# Shaping a nanobody against serine acetyltransferase

The target is serine acetyltransferase from Curtobacterium, possibly a single domain of it.

Target sequence: MEIPAHVEIGSGLQVMHRGFGVVLHPRTVIGNNVTIYHGVTIGRGDVWVPEVASALGGFVIHDDAIICAGAKIICARGSLTIGEGAIVGANAVVTKSVPAGEIWAGCPARRIGTR

Starting nanobody, numbered sequentially like the target: DVQLVESGGGLVQAGGSLRLSCAASGFSVSTAYLYWGRQAPGKGREWVSGIYGSKGLIAYASSVKGRFTISRDNAKNTLYLQMNNLKPEDTALYYCVKMVEVTADTPPNPDNYFYWGQGTQVTVSS

A model of the two together, with the target as the first chain:
């Protein structure tokens, strides 16, 4: 599990399977009681753009969110949020913010239900 | 008509303190995704600290953690940056930024992913 030094994390984080293969972007803020499974990636979608020209603002994972195994949360610009209590399905490719309480899955990820 | 107006910059000696303000209009600071950035002469833009969403999740760059404090006053619709133990390397134009959340309804490449203030200059002398 690779967590950059300045990633802010709330209380009660549950990291499943010792976080094997988890990589978090430095501008990630994680709220309380978030669950992250192995193989999750939170990262830039604009990797060909120099850092000084990037429009990426950051990532926010709100309280009680569950990010299932192998999910890829990718943003090229602005902010991408995973809403309170939202669930990101296994191996989903998320490129848009997930509203609170919604369940998103697939590649690209889309809403498949509510929690 | 989102607007952000920074104030509180100035000249201060190393070890001193300043409090920056960012007066917001056209949106509520209580639910917004806001941050302070800075740009030193001849350098790229640097993210400094953010406060995010209704729960007010806070993050700091490692270079300022323990010295700077971000806060907001919802009644005054204002974002603050309290800067303590200032160092010459903190010299920069400081600006506040409102981020637009990327959603299914957000058009590709809109000019409105960020709203910027004009900035307030902070100069720290040795």
């Amino acid at each position: 599990m690779e967590i950059p030094a300045h990633v802010e994390i709330g209380s009660g984080l549950q990291v499943m399977h010792r976080g094997f293969g988890v990589v978090l972007h430095p501008r990630t803020v994680i709220g309380n009681n978030v669950t992250i499974y192995h193989g999750v990636t939170i990262g830039r979608g604009d990797v060909w753009v120099p850092e000084v020209a990037s429009a990426l603002g950051g990532f926010v994972i709100h309280d009680d969110a569950i990010i299932c195994a192998g999910a890829k949360i990718i943003c090229a610009r602005g902010s991408l949020t995973i809403g309170e209590g939202a669930i990101v399905g296994a191996n989903a490719v998320v490129t848009k913010s997930v509203p609170a309480g919604e369940i998103w899955a697939g590649c690209p990820a889309r809403r498949i239900g509510t929690r | 008509d989102v607007q952000l107006v920074e104030s509180g910059g100035g000249l201060v000696q190393a070890g001193g303190s300043l409090r920056l303000s960012c007066a917001a209009s056209g949106f509520s600071v209580s639910t917004a995704y806001l941050y302070w950035g800075r740009q030193a002469p001849g350098k790229g833009r640097e993210w400094v600290s953010g406060i995010y969403g209704s729960k007010g999740l806070i993050a700091y760059a490692s270079s300022v953690k323990g010295r700077f404090t971000i806060s907001r006053d919802n009644a005054k619709n204002t974002l603050y940056l309290q800067m303590n133990n200032l160092k010459p390397e903190d010299t920069a134009l400081y600006y506040c930024v409102k981020m637009v959340e990327v959603t299914a309804d957000t058009p590709p490449n809109p000019d409105n992913y960020f709203y910027w203030g004009q900035g307030t200059q902070v100069t720290v002398s040795s």

Every structure and every effect on binding described here is predicted by computation, not measured.

## CDR2 and the CDR3 backbone pairing

Q: In the binder's CDR2, Tyr52 rests against target Val29 and Val60, and Ala59 against target Glu8. What do the swaps Tyr52Leu and Ala59Val do?

A: The variant is predicted to bind more weakly than its parent, the best design so far, which here is the starting nanobody. It has no reliable placement on the target. Leucine may cover the two valines less well than a flat ring, though crowding at position 59 could also contribute.

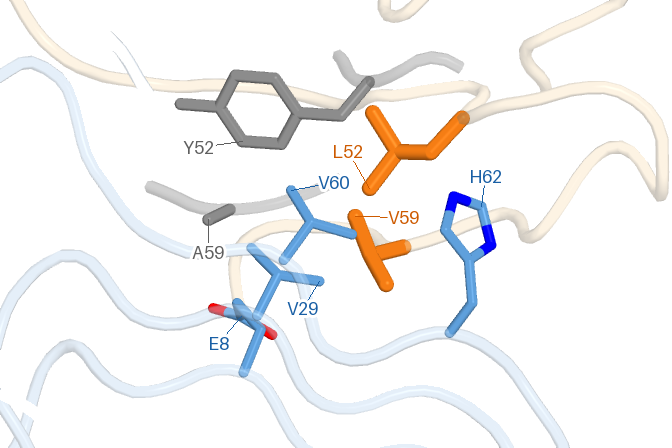
Tyr52Leu and Ala59Val near target Glu8, Val29 and Val60, with old side chains gray, new ones orange and target residues blue. These views use one predicted model apiece and draw its polar contacts as dashes; the discussion ignores those that don't recur across predictions.

Q: In CDR3, binder Val100 pairs its backbone with target Ser79, while binder Glu101 hydrogen-bonds to target Thr81 and Ser97. How do Val100Ser and Glu101Tyr fare?

A: The predicted effect is negative, and the new contacts are uncertain. Serine may hold an extended backbone less well than valine, or tyrosine may be too bulky for this polar site.

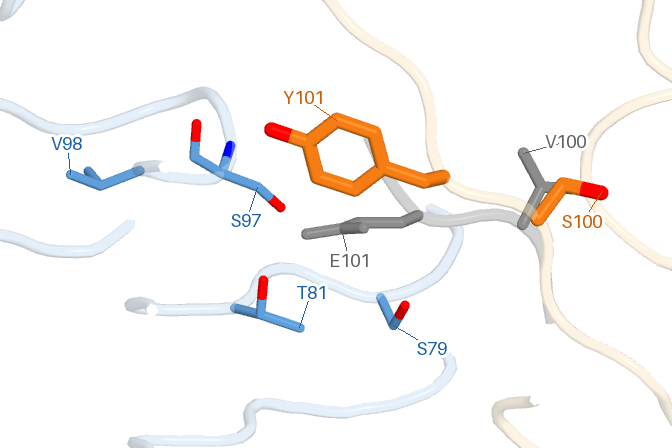
Val100Ser and Glu101Tyr, overlaid on the parent's pose, with target Ser79, Thr81 and Ser97.

Q: Also in CDR3, binder Thr103 grazes target Lys96 and Ser97, and binder Phe114 lies on target Ala55, Gly57 and Gly78. What follows from Thr103Ile with Phe114Trp?

A: This pair is predicted to bind more weakly, with no dependable bound structure. An alanine and glycine surface may offer no recess for the larger tryptophan ring, but either swap could be responsible.

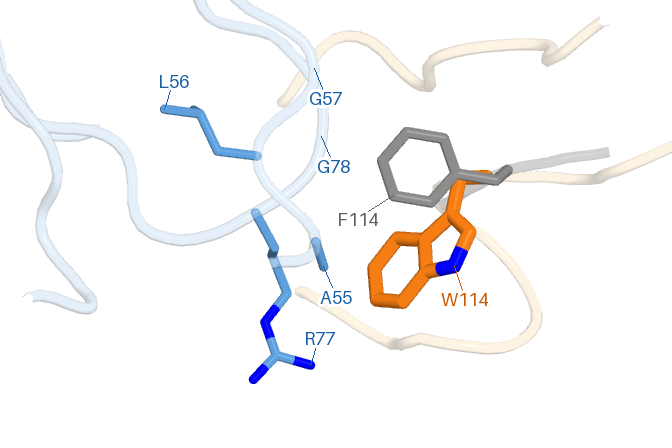
Phe114Trp beside target Ala55, Gly57 and Gly78.

Q: Binder Lys55 forms salt bridges with target Asp63 and Glu84. Binder Ile58 brushes target Glu8, on which binder Ala59 rests, and binder Thr103 skims target Lys96 and Ser97. What about Lys55Phe, Ile58Glu, Ala59Phe and Thr103Ser together?

A: The step has a negative predicted effect and leaves the pose unclear. Charge is a plausible cause, since the binder loses a lysine facing acidic residues and gains a glutamate near target Glu8.

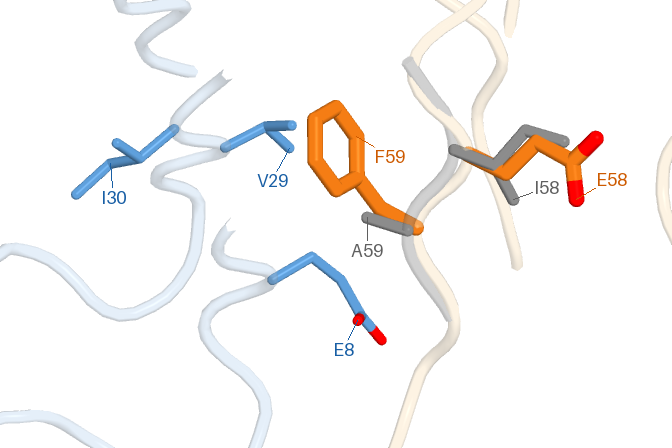
Ile58Glu and Ala59Phe, overlaid on the parent's pose, with target Glu8, Val29 and Ile30.

Q: Binder Val100 and Val102 bond to the target backbone at Ser79, with Val102 also bonding to target Ser97. Binder Tyr113 leans on target Arg77, and binder Phe114 on target Ala55, Gly57 and Gly78. What comes of Val100Ala, Val102Ile, Tyr113Asn and Phe114Ser?

A: The design is predicted to bind more weakly, and its contacts cannot be assigned. Replacing both rings with small polar groups probably gives up packing, while the valine swaps might disturb the backbone pairing.

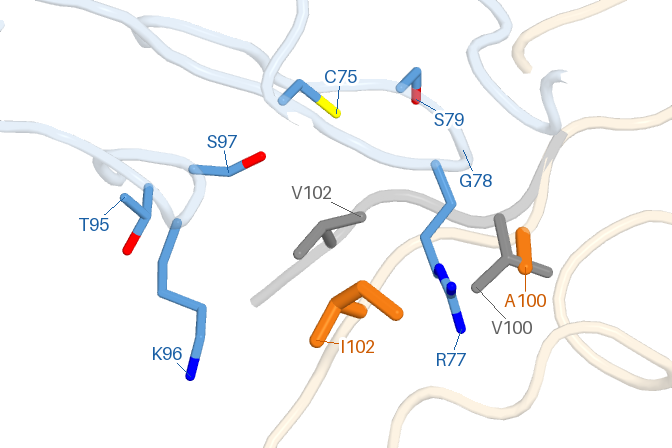
Val100Ala and Val102Ile, overlaid on the parent's pose, with target Gly78, Ser79, Lys96 and Ser97.

## The aromatic side chains of the three loops

Q: Suppose Tyr52Leu, over target Val29 and Val60, comes with Asn109Asp, at a CDR3 position with no lasting target contact. What happens?

A: The predicted effect is negative, with no trustworthy pose. Leucine now features in two weaker variants, which suggests that the lost ring matters, although neither step isolates it.

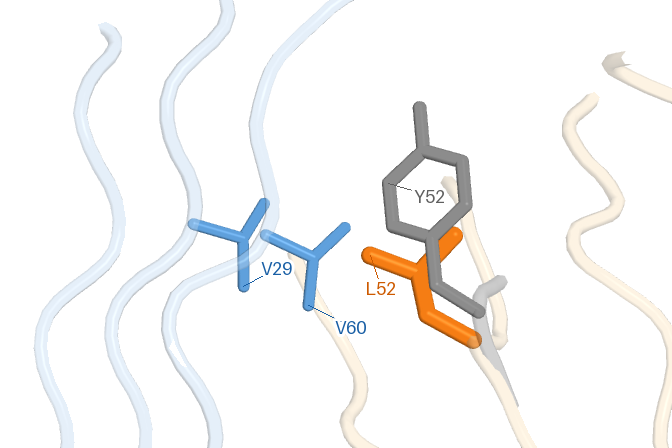
Tyr52Leu with target Val29 and Val60.

Q: In CDR1, binder Tyr33 sits against target Val60 and Thr81 and hydrogen-bonds to target His62. What does Tyr33Phe do alongside Asn109Pro, at that same noncontacting CDR3 position?

A: The variant is predicted to bind more weakly and cannot be placed with confidence. Phenylalanine lacks the hydroxyl that could bond to target His62, and proline may bend CDR3 unfavorably.

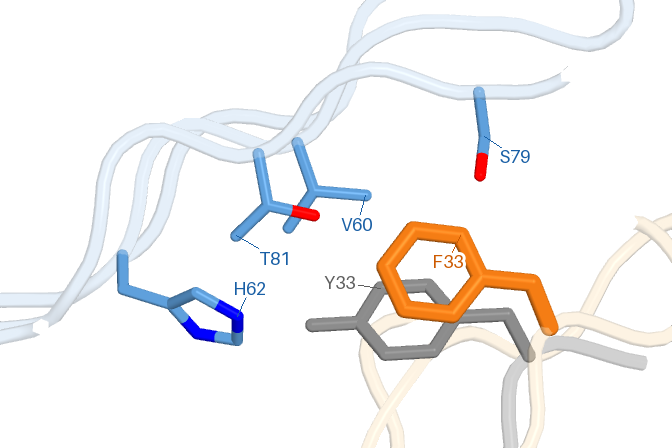
Tyr33Phe with target Val60, His62 and Thr81.

Q: Binder Tyr52 covers target Val29 and Val60, and binder Tyr113 lies along target Arg77. How does the design respond to Tyr52Asn and Tyr113Lys?

A: A negative effect is predicted, and the bound arrangement is unresolved. Asparagine is probably a poor partner for valines, and lysine could be repelled by the arginine.

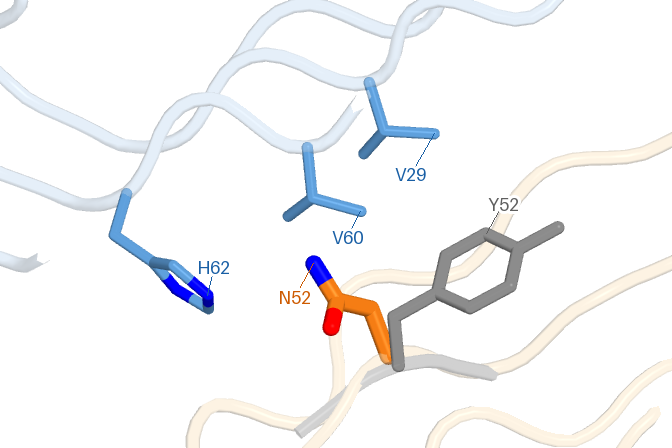
Tyr52Asn, overlaid on the parent's pose, with target Val29, Val60 and His62.

Q: In CDR3, binder Met99 contacts target Gly57 and Ser79. What if Met99Ala joins Tyr113Ser, at the position facing target Arg77?

A: This variant is predicted to bind more weakly, without a settled pose. Both side chains become much shorter and may no longer reach the target. The starting nanobody is still the parent.

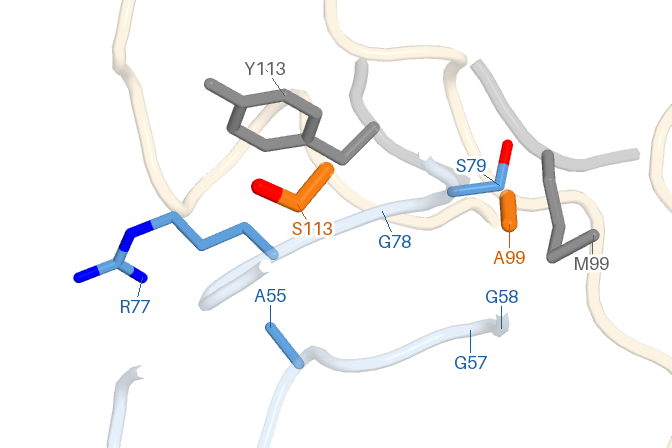
Met99Ala and Tyr113Ser with target Gly57, Arg77 and Ser79.

Q: Binder Tyr35 in CDR1 has no persistent target contact, whereas binder Phe114 meets target Ala55, Gly57 and Gly78. What do Tyr35Ile and Phe114Leu bring?

A: The predicted effect is large and positive, and both swaps enter the parent. Ile35 still makes no lasting contact, Leu114 rests on target Ala55 alone, and the binder's framework Trp47 gains contact with target Glu8. These contacts do not explain so large a gain. Smaller side chains might let the binder's loops settle better, but neither swap can be credited alone.

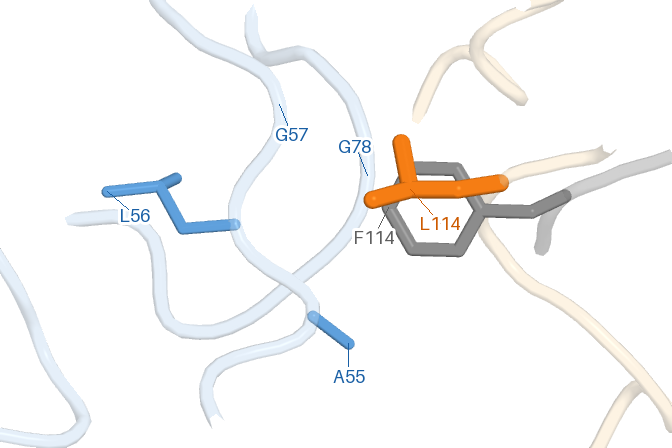
Phe114Leu with target Ala55, Leu56, Gly57 and Gly78.

Q: In CDR2, binder Tyr52 touches target Val29 and Val60, and binder Leu57 touches target Val29 and Gly31. What is the effect of Tyr52Ser with Leu57Tyr?

A: The result is predicted to bind far more weakly than the new parent, and no reliable pose emerges. A ring at position 57 apparently cannot stand in for one at 52, and may itself crowd the surface.

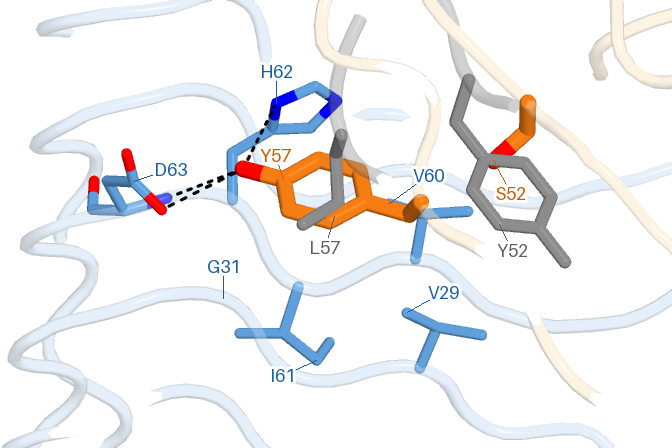
Tyr52Ser and Leu57Tyr with target Val29, Gly31 and Val60.

## Around target Ser79 and Thr81

Q: Binder Tyr33 now lies against target Val60, His62 and Thr81, hydrogen-bonding to the histidine, and binder Val100 pairs with the backbone of target Ser79. How do Tyr33His and Val100Ile compare?

A: Their predicted effect is negative, so the parent stands. Ile100 keeps the backbone bond, but His33 only skims target Val60, Ser79 and Thr81. Looser contact at position 33 is a likely contributor, though isoleucine may carry its own cost.

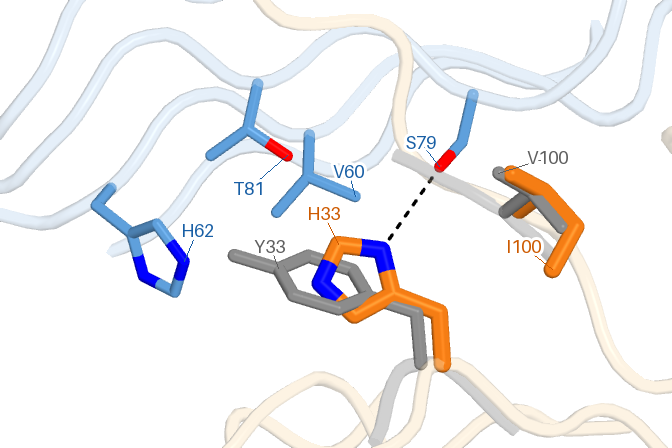
Tyr33His and Val100Ile with target Val60, His62, Ser79 and Thr81.

Q: Binder Met99 rests on target Gly57 and Ser79, while binder Glu101 touches and hydrogen-bonds to target Thr81 and Ser97. What results from Met99Trp and Glu101Asn?

A: The design is predicted to bind more tightly and becomes the parent. Trp99 keeps the methionine's contacts and adds target Gly58. Asn101 hydrogen-bonds to target Ser79 as well as Thr81 and Ser97. A broad ring may suit the exposed glycine backbone, and an amide can both donate and accept bonds among these polar residues, so either could help.

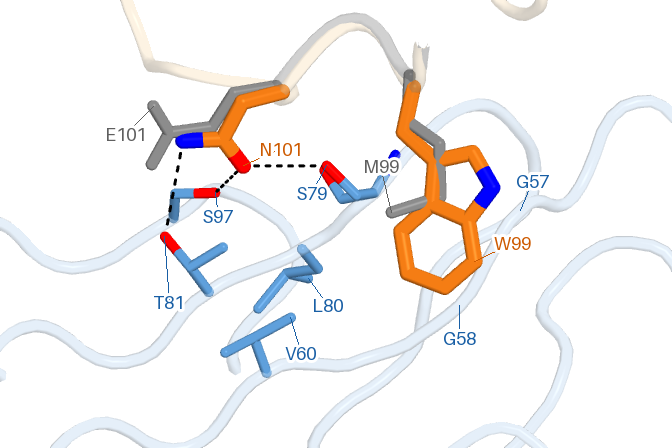
Met99Trp and Glu101Asn with target Gly57, Gly58, Ser79, Thr81 and Ser97.

Q: Binder Tyr33 contacts target Val60, His62 and Thr81, and binder Trp99 covers target Gly57, Gly58 and Ser79. Further along CDR3, binder Ala104 grazes target Lys96, and binder Pro108 has no regular partner on the target. What do Tyr33Gln, Trp99Glu, Ala104Glu and Pro108Asp do?

A: The predicted effect is positive, and all four are carried forward. Gln33 hydrogen-bonds to target Thr81, and Glu99 forms a salt bridge with target Arg27 while still touching target Gly57. Glu104 lies against target Lys96 and Trp104, and Asp108 brushes target Arg77.

Elsewhere in the binder, Trp47 gains contact with target Arg27 and Val100 adds a backbone hydrogen bond to target Ser79, while Asn101 loses its bond to that serine and its packing against target Thr81. Each new acid sits near a basic target residue, so charge matching may outweigh the loss of the rings.

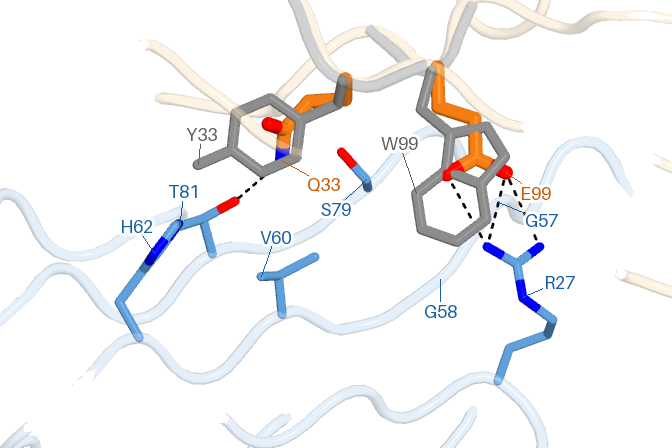
Tyr33Gln and Trp99Glu with target Arg27, Gly57, His62 and Thr81.

## The CDR2 face and the flanks of CDR3

Q: Binder Tyr52 still spans target Val29 and Val60, and binder Asn101 bonds to target Thr81 and Ser97. Where do Tyr52Gln and Asn101Asp lead?

A: The variant is predicted to bind much more weakly and is set aside. Gln52 reaches only target Val60, while Asp101 bonds to target Ser79, Thr81 and Ser97. Binder Val100 loses its added bond to target Ser79, and binder Val102 takes over from Glu104 against target Lys96. Uncovering target Val29 may be costly, as may burying the aspartate's charge despite its hydrogen bonds.

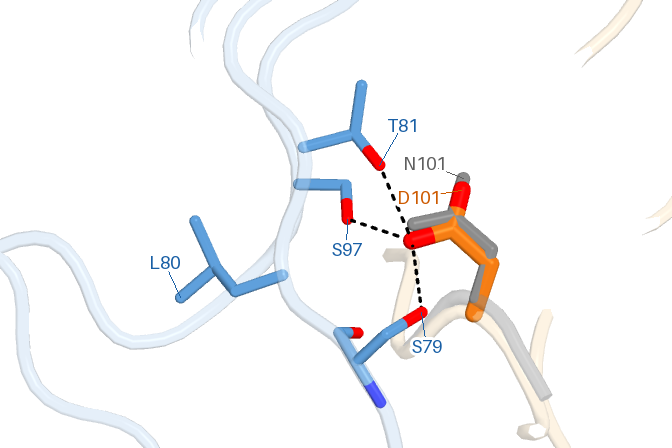
Asn101Asp with target Ser79, Thr81 and Ser97.

Q: Binder Tyr52 covers the same valines, binder Lys55 pairs with target Glu84, binder Asp108 lightly meets target Arg77, and binder Tyr113 rests on target Arg77 and Gly78. How do Tyr52Val, Lys55Asn, Asp108Gly and Tyr113Pro fare?

A: The predicted effect is strongly negative, with no dependable pose. Losing aromatic packing and a salt bridge could account for it, and glycine and proline may also reshape CDR3.

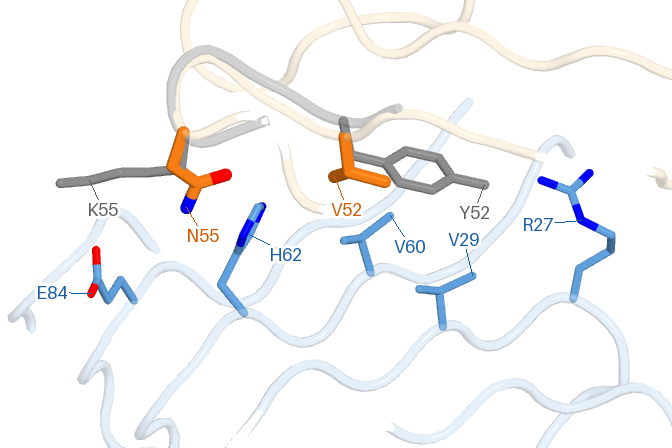
Tyr52Val and Lys55Asn, overlaid on the parent's pose, with target Val29, Val60 and Glu84.

Q: In this parent, neither binder Ile58 in CDR2 nor binder Asp111 in CDR3 touches the target consistently. What happens with Ile58Thr and Asp111Pro?

A: The design is predicted to bind far more weakly and has no clear placement, so the parent is kept. Direct contacts do not explain this. Proline may distort CDR3, or Ile58 may help support CDR2.

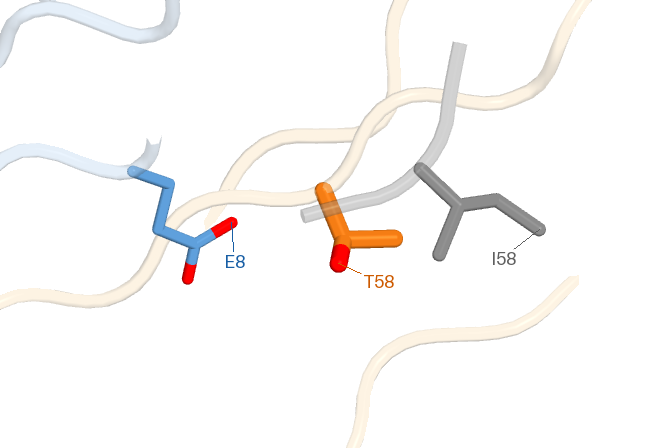
Ile58Thr with target Glu8.

## The whole interface

The best design overall comes from step 14 and is predicted to bind far more tightly than the starting nanobody, with a confidently modelled interface. Relative to the start, it carries Tyr33Gln, Tyr35Ile, Met99Glu, Glu101Asn, Ala104Glu, Pro108Asp and Phe114Leu.

Final sequence: DVQLVESGGGLVQAGGSLRLSCAASGFSVSTAQLIWGRQAPGKGREWVSGIYGSKGLIAYASSVKGRFTISRDNAKNTLYLQMNNLKPEDTALYYCVKEVNVTEDTPDNPDNYLYWGQGTQVTVSS

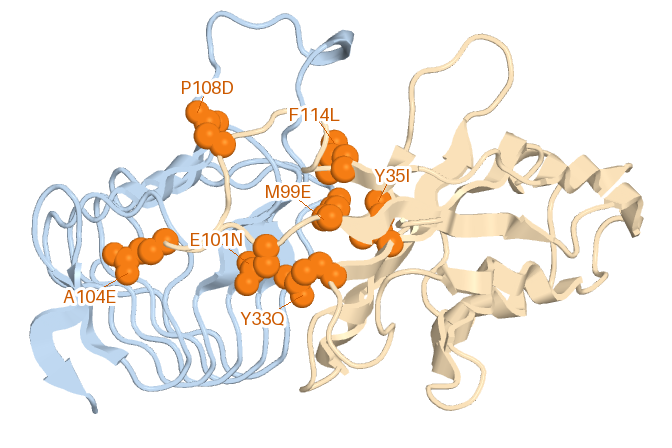
The final complex, with the target pale blue, the binder pale orange and side chains that differ from the start as orange spheres.

The predictions favor a CDR3 whose Val100 and Val102 pair with the target backbone at Ser79 and, for Val102, Ser97. Beside that pairing, amides at binder positions 33 and 101 suit target Thr81. Acids at binder positions 99, 104 and 108 are favored as a group, near target Arg27, Lys96 and Arg77. Binder Tyr113 covers target Arg77 and Gly78, while medium aliphatic residues at binder positions 35 and 114 together give the largest predicted gain.

Around CDR2, the predictions favor keeping binder Tyr52 over target Val29 and Val60, flanked by nonpolar Leu57 and small Ala59. Binder Lys55 and framework Lys65 supply positive charges for target Glu84 and Glu8, and binder Trp47 lies against target Arg27.

They disfavor nonaromatic replacements for binder Tyr52 or Tyr113, removing the charge of Lys55, replacing Val100, and adding prolines to CDR3. Each of these is only ever tried alongside other swaps, so the cautions rest on recurring patterns in the predictions.